The target was a putative pterin-4-alpha-carbinolamine dehydratase from Acidobacteriaceae.

Target sequence: MAQLTPKAIEERLSSLPAWKLQAPEIERVVEFSDFVAAMAFVNKVAEKAELAGHHPDIDIRYNRVRLALVTHDAGGLTERDFDLAASIEALL

Starting binder: GDDDDDLRYRAFMENLLRIVYLLKRRPSSERRITIENAGFLFTITIDPDGEPRIRIRPIDDDQ

The predicted pose of the binder on its target:
Amino acid sequence: MAQLTPKAIEERLSSLPAWKLQAPEIERVVEFSDFVAAMAFVNKVAEKAELAGHHPDIDIRYNRVRLALVTHDAGGLTERDFDLAASIEALL
Amino acid sequence: GDDDDDLRYRAFMENLLRIVYLLKRRPSSERRITIENAGFLFTITIDPDGEPRIRIRPIDDDQ
Repeated sequence: MAQLTPKAIEERLSSLPAWKLQAPEIERVVEFSDFVAAMAFVNKVAEKAELAGHHPDIDIRYNRVRLALVTHDAGGLTERDFDLAASIEALL
Repeated sequence: GDDDDDLRYRAFMENLLRIVYLLKRRPSSERRITIENAGFLFTITIDPDGEPRIRIRPIDDDQ
């Protein structure tokens, strides 16, 4: 899959306002009431990632989850990153 | 891996709470575990304050 242009990235981010561009990645930070709730979310994210064949970097600090997406093989962001981000956002 | 003991991404993710629990019971000098499984790197630590930190990332080109 080819890298998205900066304009395409801007357009896709406009529909995902809770995600931020931290070049070359897009990033989402979510806070939960406790660690168990954070882990429940992370396990749902893992399910989406497996179905998509595309996996985020995941960093969990107790109740706080950071997700980062990029397509390394493309050298940047692709539709796969944004499609997975949208699927993850639907869990919230 | 093979069947139900498979350390596949999802199977391992589902066991993370159990791993955190077991790690908290280890001596403070052993409060870190790093596992490479099926193209993913899992790092689990217990901070000095007793809080779990988990990092999961694809190893290179896998995503």

All structures and effects described here came from computation, and none was measured in an experiment.

The first mutant combined P52D and I54L in the binder's third strand. P52 lay against the target's F35 and Y62, and I54 against its F35, M39 and I60, with backbone hydrogen bonds to Y62 and I60, respectively. The mutant was predicted to bind worse, and no reliable complex was obtained. A charge beside aromatic rings and a differently branched side chain were both plausible causes, so the starting binder remained the working design.

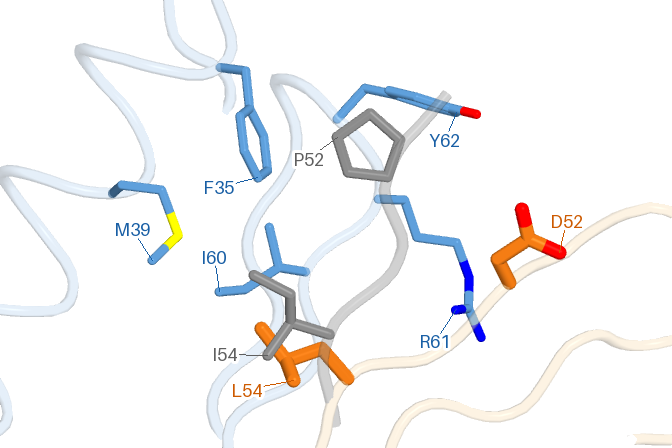
P52D and I54L near the target's F35, M39, I60 and Y62, with old side chains in gray, new ones in orange and target residues in blue. In every panel, a dashed line is a polar contact in that particular model; the discussion ignores those that don't recur across predictions.

Y9T, E14D and E51Q were tried together. In the binder's first helix, Y9 rested on the target's A46, E50 and H55, and E14 shared a hydrogen bond involving backbone with its N43. The strand residue E51 touched the target's Y62. The set was predicted to diminish binding and left the binder's placement uncertain. Threonine was perhaps too short to replace the tyrosine ring, although the other substitutions may have contributed.

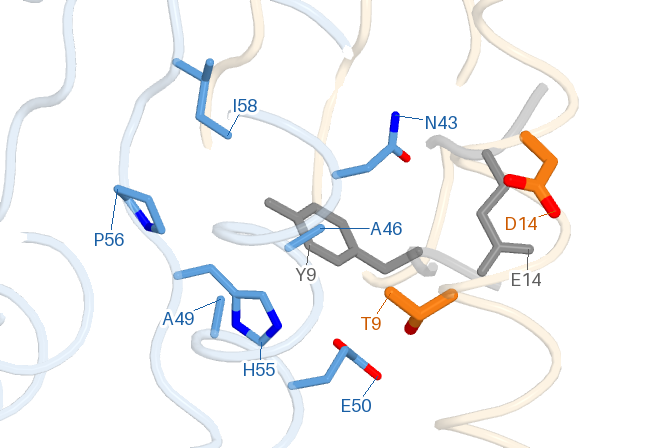
Y9T and E14D, overlaid on the earlier pose, near the target's N43, A46, E50 and H55.

L16V shortened a helix residue that touched the target's M39, while R53W replaced a strand arginine lying against the target's like-charged R61. The pair was predicted to be harmless, with no clear gain, and was not retained. Both new side chains kept the same partners, while the binder's M13 gained contact with the target's N43 and its I54 lost M39. Any relief of charge repulsion was apparently small or offset.

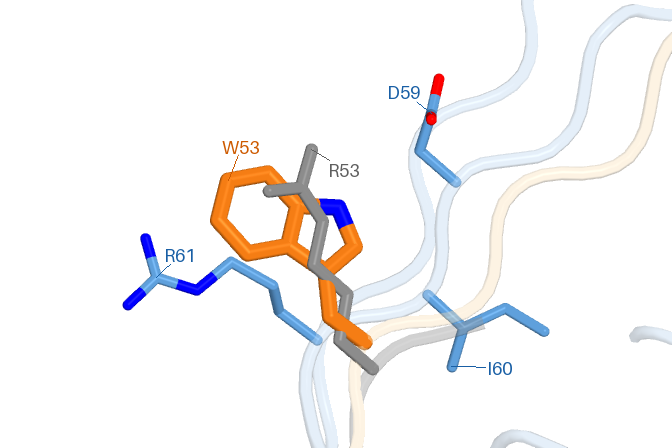
R53W beside the target's D59, I60 and R61.

L17Y and I54T altered a helix residue and a strand residue that both met the target's F35 and M39, with I54 also reaching I60. This mutant was predicted to bind worse and had no dependable binding mode. Each substitution brought a hydroxyl group to a nonpolar patch, where it would probably have been costly to bury.

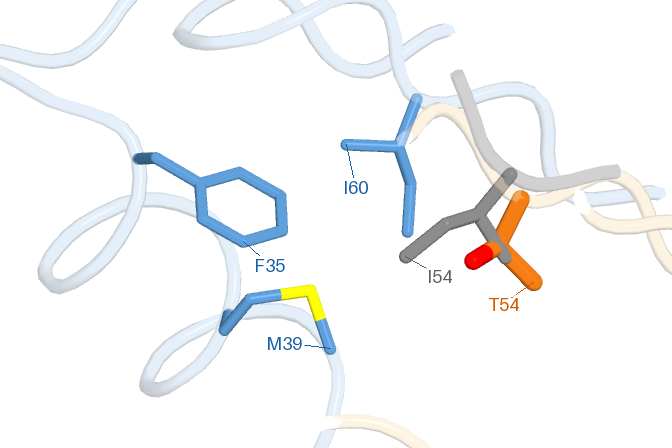
I54T, overlaid on the earlier pose, near the target's F35, M39 and I60.

R10M and E14R changed successive turns of the first helix, where R10 lay on the target's E47 and E50 and E14 had its hydrogen bond to N43. They were predicted to boost binding, and both entered the working design. M10 covered the target's A46 as well as both glutamates, whereas R14 only grazed N43 and E47. Methionine may have fitted the nonpolar parts of this surface better, and the charge reversal at position 14 may have suited the acidic surroundings.

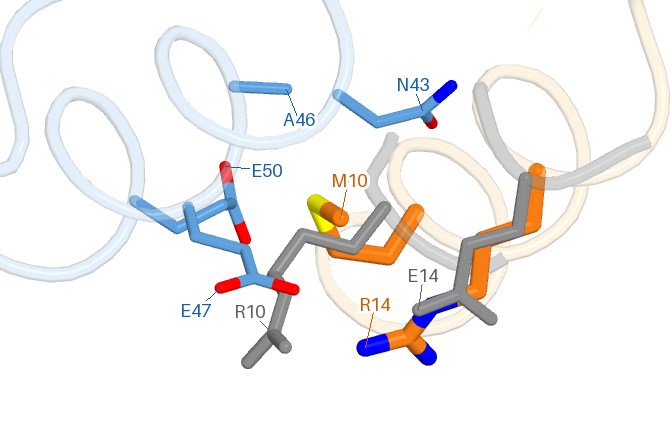
R10M and E14R facing the target's N43, A46, E47 and E50.

E51F, P52L and R57Y all fell in the third strand. E51 and P52 touched the target's Y62, P52 also met F35, and R57 lay on the target's D57. The combination was predicted to be very harmful, and the complex could not be modelled with confidence. Loss of proline's compact, rigid ring was a possible cause, though it could not be separated from the two added aromatics.

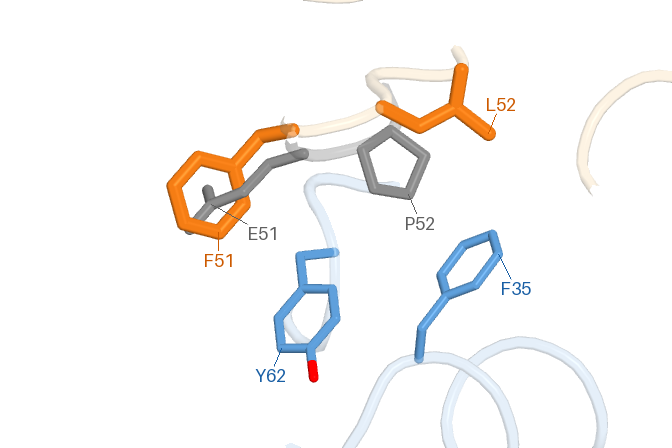
P52L and E51F, overlaid on the earlier pose, by the target's F35 and Y62.

M10R restored arginine over the target's A46, E47 and E50, accompanied by N37A and D49N at binder positions with no lasting target contact. Binding was predicted to be worse. R10 touched only E50, and the binder's R53 lost a salt bridge to the target's D59. The other two positions stayed out of contact, which suggested that nonpolar coverage at position 10 mattered more than a complementary charge.

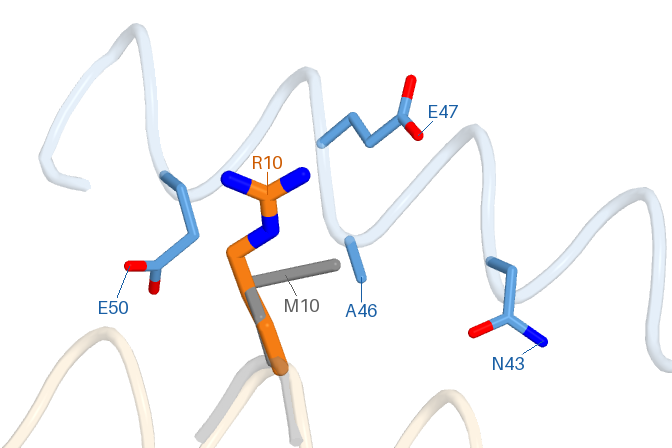
M10R opposite the target's N43, A46, E47 and E50.

M10R was also combined with L7A and T45V, in a binder loop and the second strand. Of the old residues, only M10 had steady contact, again with the target's A46, E47 and E50. This mutant was predicted to bind far worse and could not be placed reliably. The result was consistent with a preference for a nonpolar residue 10, but the contacts did not explain the larger loss.

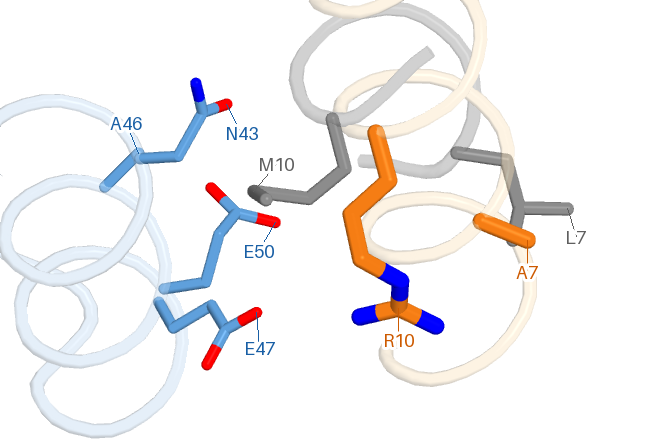
M10R and L7A, overlaid on the earlier pose, with the target's A46, E47 and E50.

F40M replaced a ring in the second strand that rested on the target's H55, and R57Y replaced the arginine on the target's D57. They were predicted to diminish binding. Both new residues kept those partners, but the binder's R55 moved its salt bridge from the target's D57 to D59, and its P58 lost contact with H55. Giving up ring-to-ring packing, or a positive charge beside an aspartate, could have been responsible.

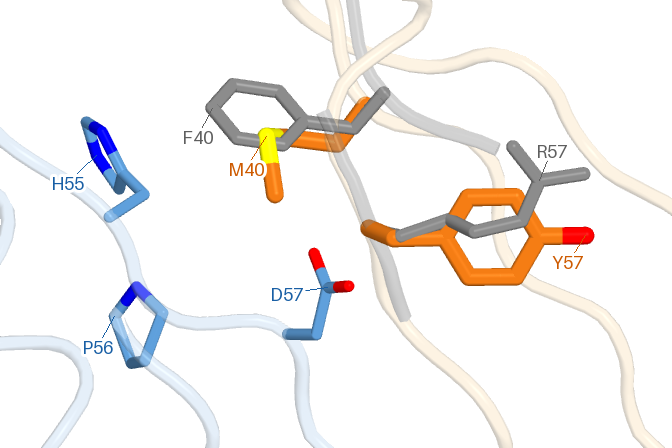
F40M and R57Y near the target's H55, P56 and D57.

Another mutant carried R14L, F40Y and R55I. R14 had only brushed the target's N43 and E47, F40 lay on H55, and R55 had a salt bridge to the target's D57 and touched D59. The predicted effect was strongly harmful, with no trustworthy arrangement of the two chains. Removing two positive charges from opposite acidic residues offered one explanation, and the added hydroxyl at position 40 another.

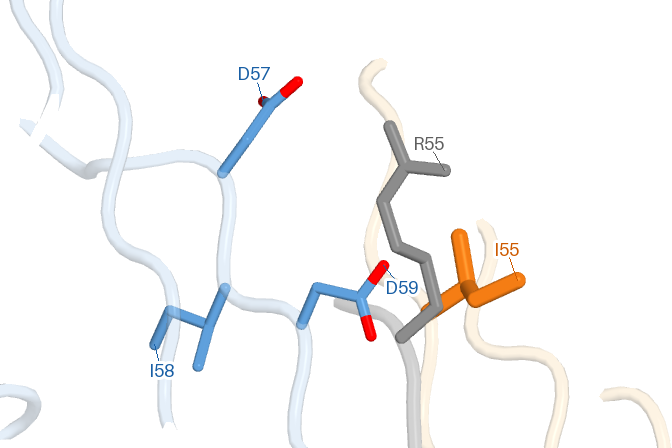
R55I, overlaid on the earlier pose, across from the target's D57, I58 and D59.

I54F and R55F put rings at adjacent strand positions, where I54 sat among the target's F35, M39 and I60 and R55 faced its D57 and D59. The mutant was predicted to bind much worse, and its position on the target was unresolved. F54 may have crowded the nonpolar patch and disturbed the strand pairing, while F55 could not form a salt bridge.

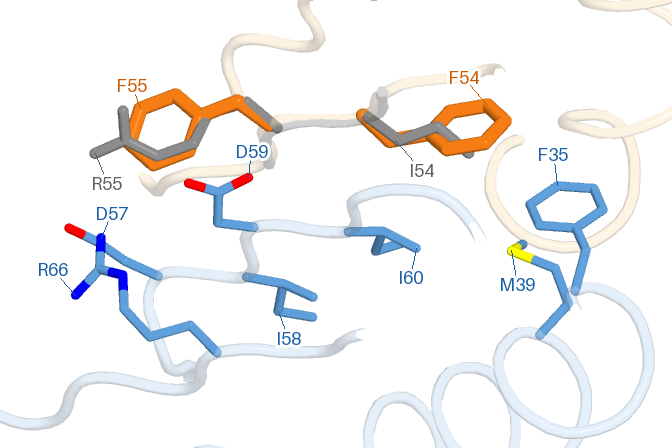
I54F and R55F with the target's F35, M39, D57, D59 and I60.

L16A trimmed the helix residue on the target's M39, and P58Y replaced a strand proline that touched its H55. Together they were predicted to be harmful. A16 scarcely reached M39, and Y58 exchanged the H55 contact for a hydrogen bond involving backbone with the target's D57. The binder's R55 lost its salt bridge to that aspartate, while M13 gained contact with the target's V42. The new contacts apparently did not repay the losses.

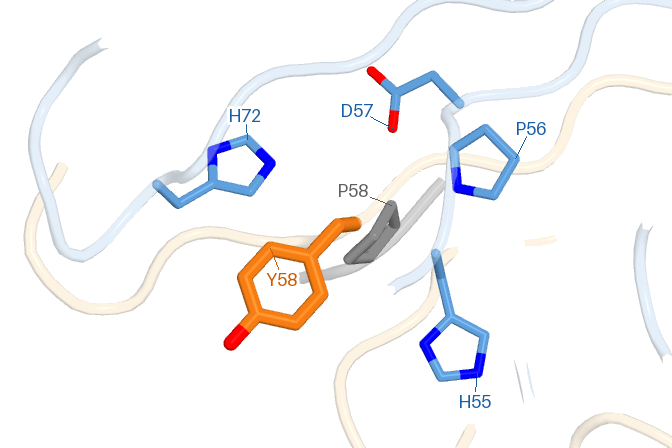
P58Y near the target's H55, P56, D57 and H72.

Y9A removed the ring spanning the target's A46, E50 and H55, and E51M changed the residue on its Y62. These substitutions were predicted to diminish binding sharply, and no convincing complex emerged. As with Y9T, a small residue at position 9 accompanied the loss, suggesting that the ring anchored the helix, although both mutants also altered position 51.

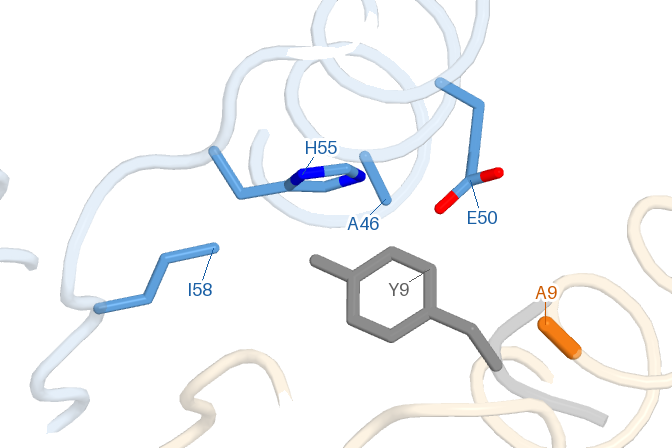
Y9A opposite the target's A46, E50, H55 and I58.

R14D reversed a charge lying loosely by the target's N43 and E47, while P52I replaced the proline on its F35 and Y62. Far worse binding was predicted, again without a well-defined pose. Aspartate may have been repelled by E47. Charged and nonpolar replacements of P52 had now both fared poorly, which pointed to proline's shape, though it was never changed alone.

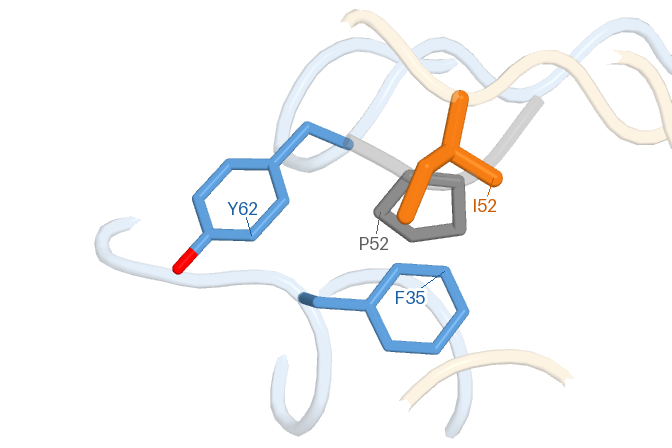
P52I beside the target's F35 and Y62.

D61G and D62N removed two negative charges from the binder's C-terminal loop. Neither residue had steady contact in the working design, although D61 had been near the target's like-charged D73 in the starting complex. The mutant was predicted to bind better and became the working design. G61 just reached D73 and N62 stayed free, but the binder's Q63 now lay on the target's H54 and hydrogen-bonded to H55, while P58 lost its H55 contact. A more flexible, less acidic tail could probably settle more easily on the target.

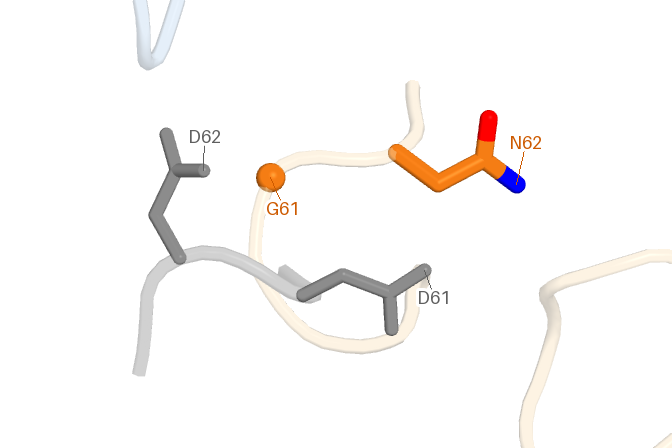
D61G and D62N, with the old binder overlaid on the new pose and no target residue near enough to be drawn.

I54F was next paired with R55K, changing the isoleucine among the target's F35, M39 and I60 and the arginine facing its D57 and D59. The pair was predicted to be very harmful and gave no credible placement. Because lysine preserved the positive charge, suspicion fell more heavily on the bulk of F54, though a specific need for arginine could not be excluded.

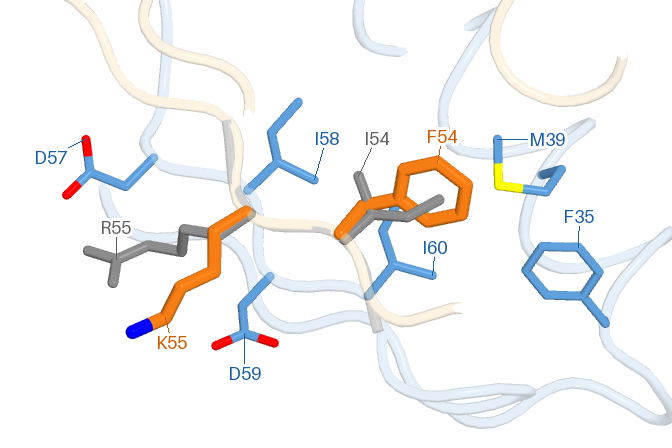
I54F and R55K with the target's F35, M39, D57, D59 and I60.

R8S changed a binder loop residue with no steady contact, and Q63N shortened the terminal residue, which touched the target's H54 and H72 and hydrogen-bonded to the backbone of H55, V70 and H72. They were predicted to be helpful and were carried forward. N63 kept the bonds to H55 and V70 and the packing on H72, lost the bond to H72, and met H54 through a hydrogen bond instead of packing. S8 made no steady contact, but the binder's D6 no longer lay against the target's E50. A closer fit of the tail or reduced repulsion could each have accounted for the gain.

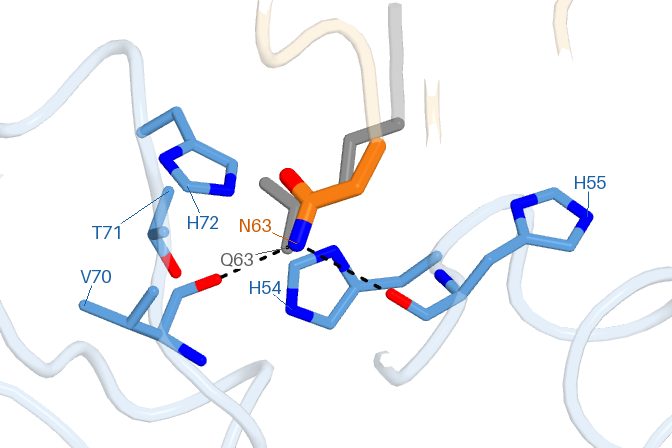
Q63N among the target's H54, H55, V70, T71 and H72.

V20L enlarged a helix residue on the target's F35. It came with R53Y, at an arginine that had a salt bridge to the target's D59 and lay against its R61. Predicted binding was essentially unchanged, and the working design stayed as it was. L20 kept F35, while Y53 hydrogen-bonded to D59 and still touched R61. The binder's R57 gained bonds to the target's I58 and D59, and P58 regained H55, but N63 lost hydrogen bonds to H54 and H55. These changes seemed to cancel.

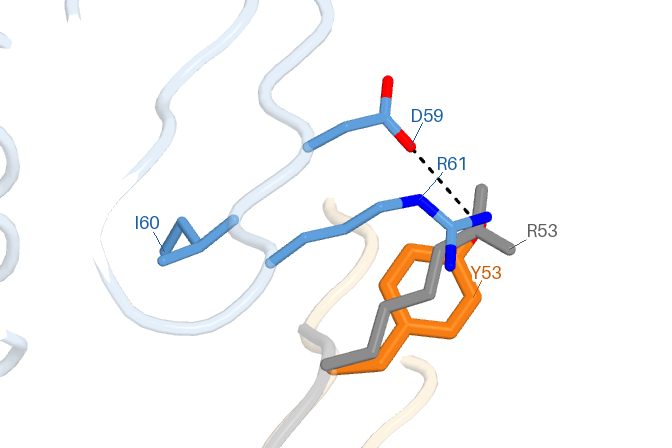
R53Y next to the target's D59, I60 and R61.

M10L, T45E and E51L were made together. M10 covered the target's A46, E47 and E50, T45 had no lasting contact, and E51 lay on the target's Y62. The mutant was predicted to boost binding, and all three substitutions were kept. L10 and L51 retained the same partners and E45 remained out of contact, so the contacts alone did not explain the gain. Leucine may have offered a less flexible fit at position 10 and a more hydrophobic partner for the tyrosine at position 51.

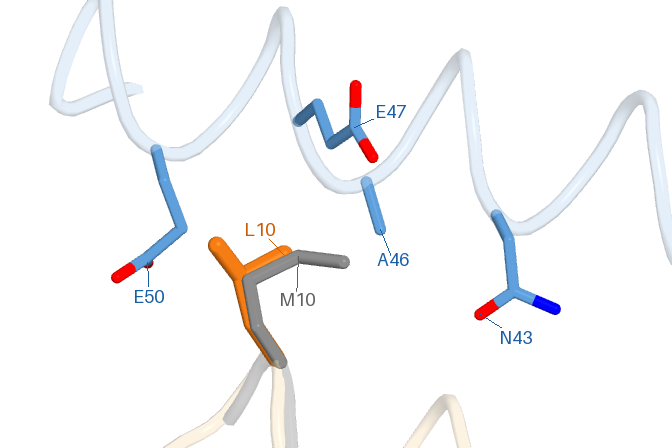
M10L against the target's N43, A46, E47 and E50.

This mutant was the best design overall. It differed from the starting binder by R8S, R10L, E14R, T45E, E51L, D61G, D62N and Q63N, and it was predicted to bind far better, with a confidently modelled interface.

Final binder: GDDDDDLSYLAFMRNLLRIVYLLKRRPSSERRITIENAGFLFTIEIDPDGLPRIRIRPIDGNN

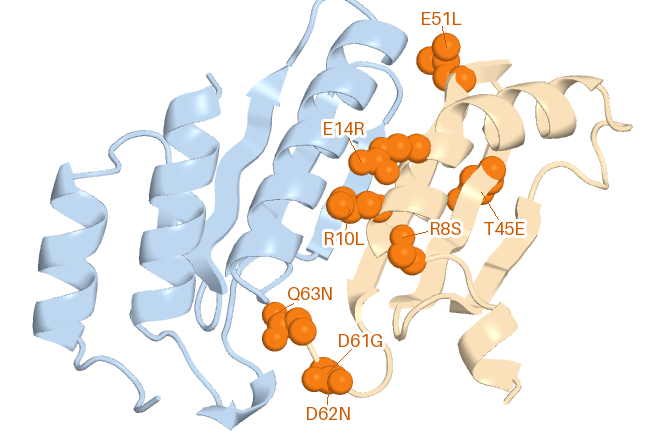
The final complex, with the target in pale blue, the binder in pale orange and the side chains that differ from the start as orange spheres.

The predictions favored a binder that paired a strand with the target's I58, I60 and Y62, through the backbones of I56, I54 and P52, and covered the target's F35 and M39 with nonpolar side chains. Proline at 52, isoleucine at 54 and leucine at 17 were best left in place, supported by aliphatic residues at 16 and 20 and leucine at 51. Along the target's helix, the preferred arrangement was a tyrosine at 9 reaching A46, E50 and H55, with leucine or methionine at 10 and methionine at 13 over A46. F40 also covered the target's H55. Arginines at 14, 55 and 57 suited the nearby acidic residues, whereas position 53 tolerated aromatics. A less acidic tail ending in asparagine added hydrogen bonds to the backbone of the target's H55 and V70.

The predictions disfavored small residues at 9, arginine at 10, aspartate at 14, hydroxyl groups facing the target's F35 and M39, extra bulk at 54 and replacement of P52. Since every mutant carried more than one substitution, these preferences remained inferences from combinations.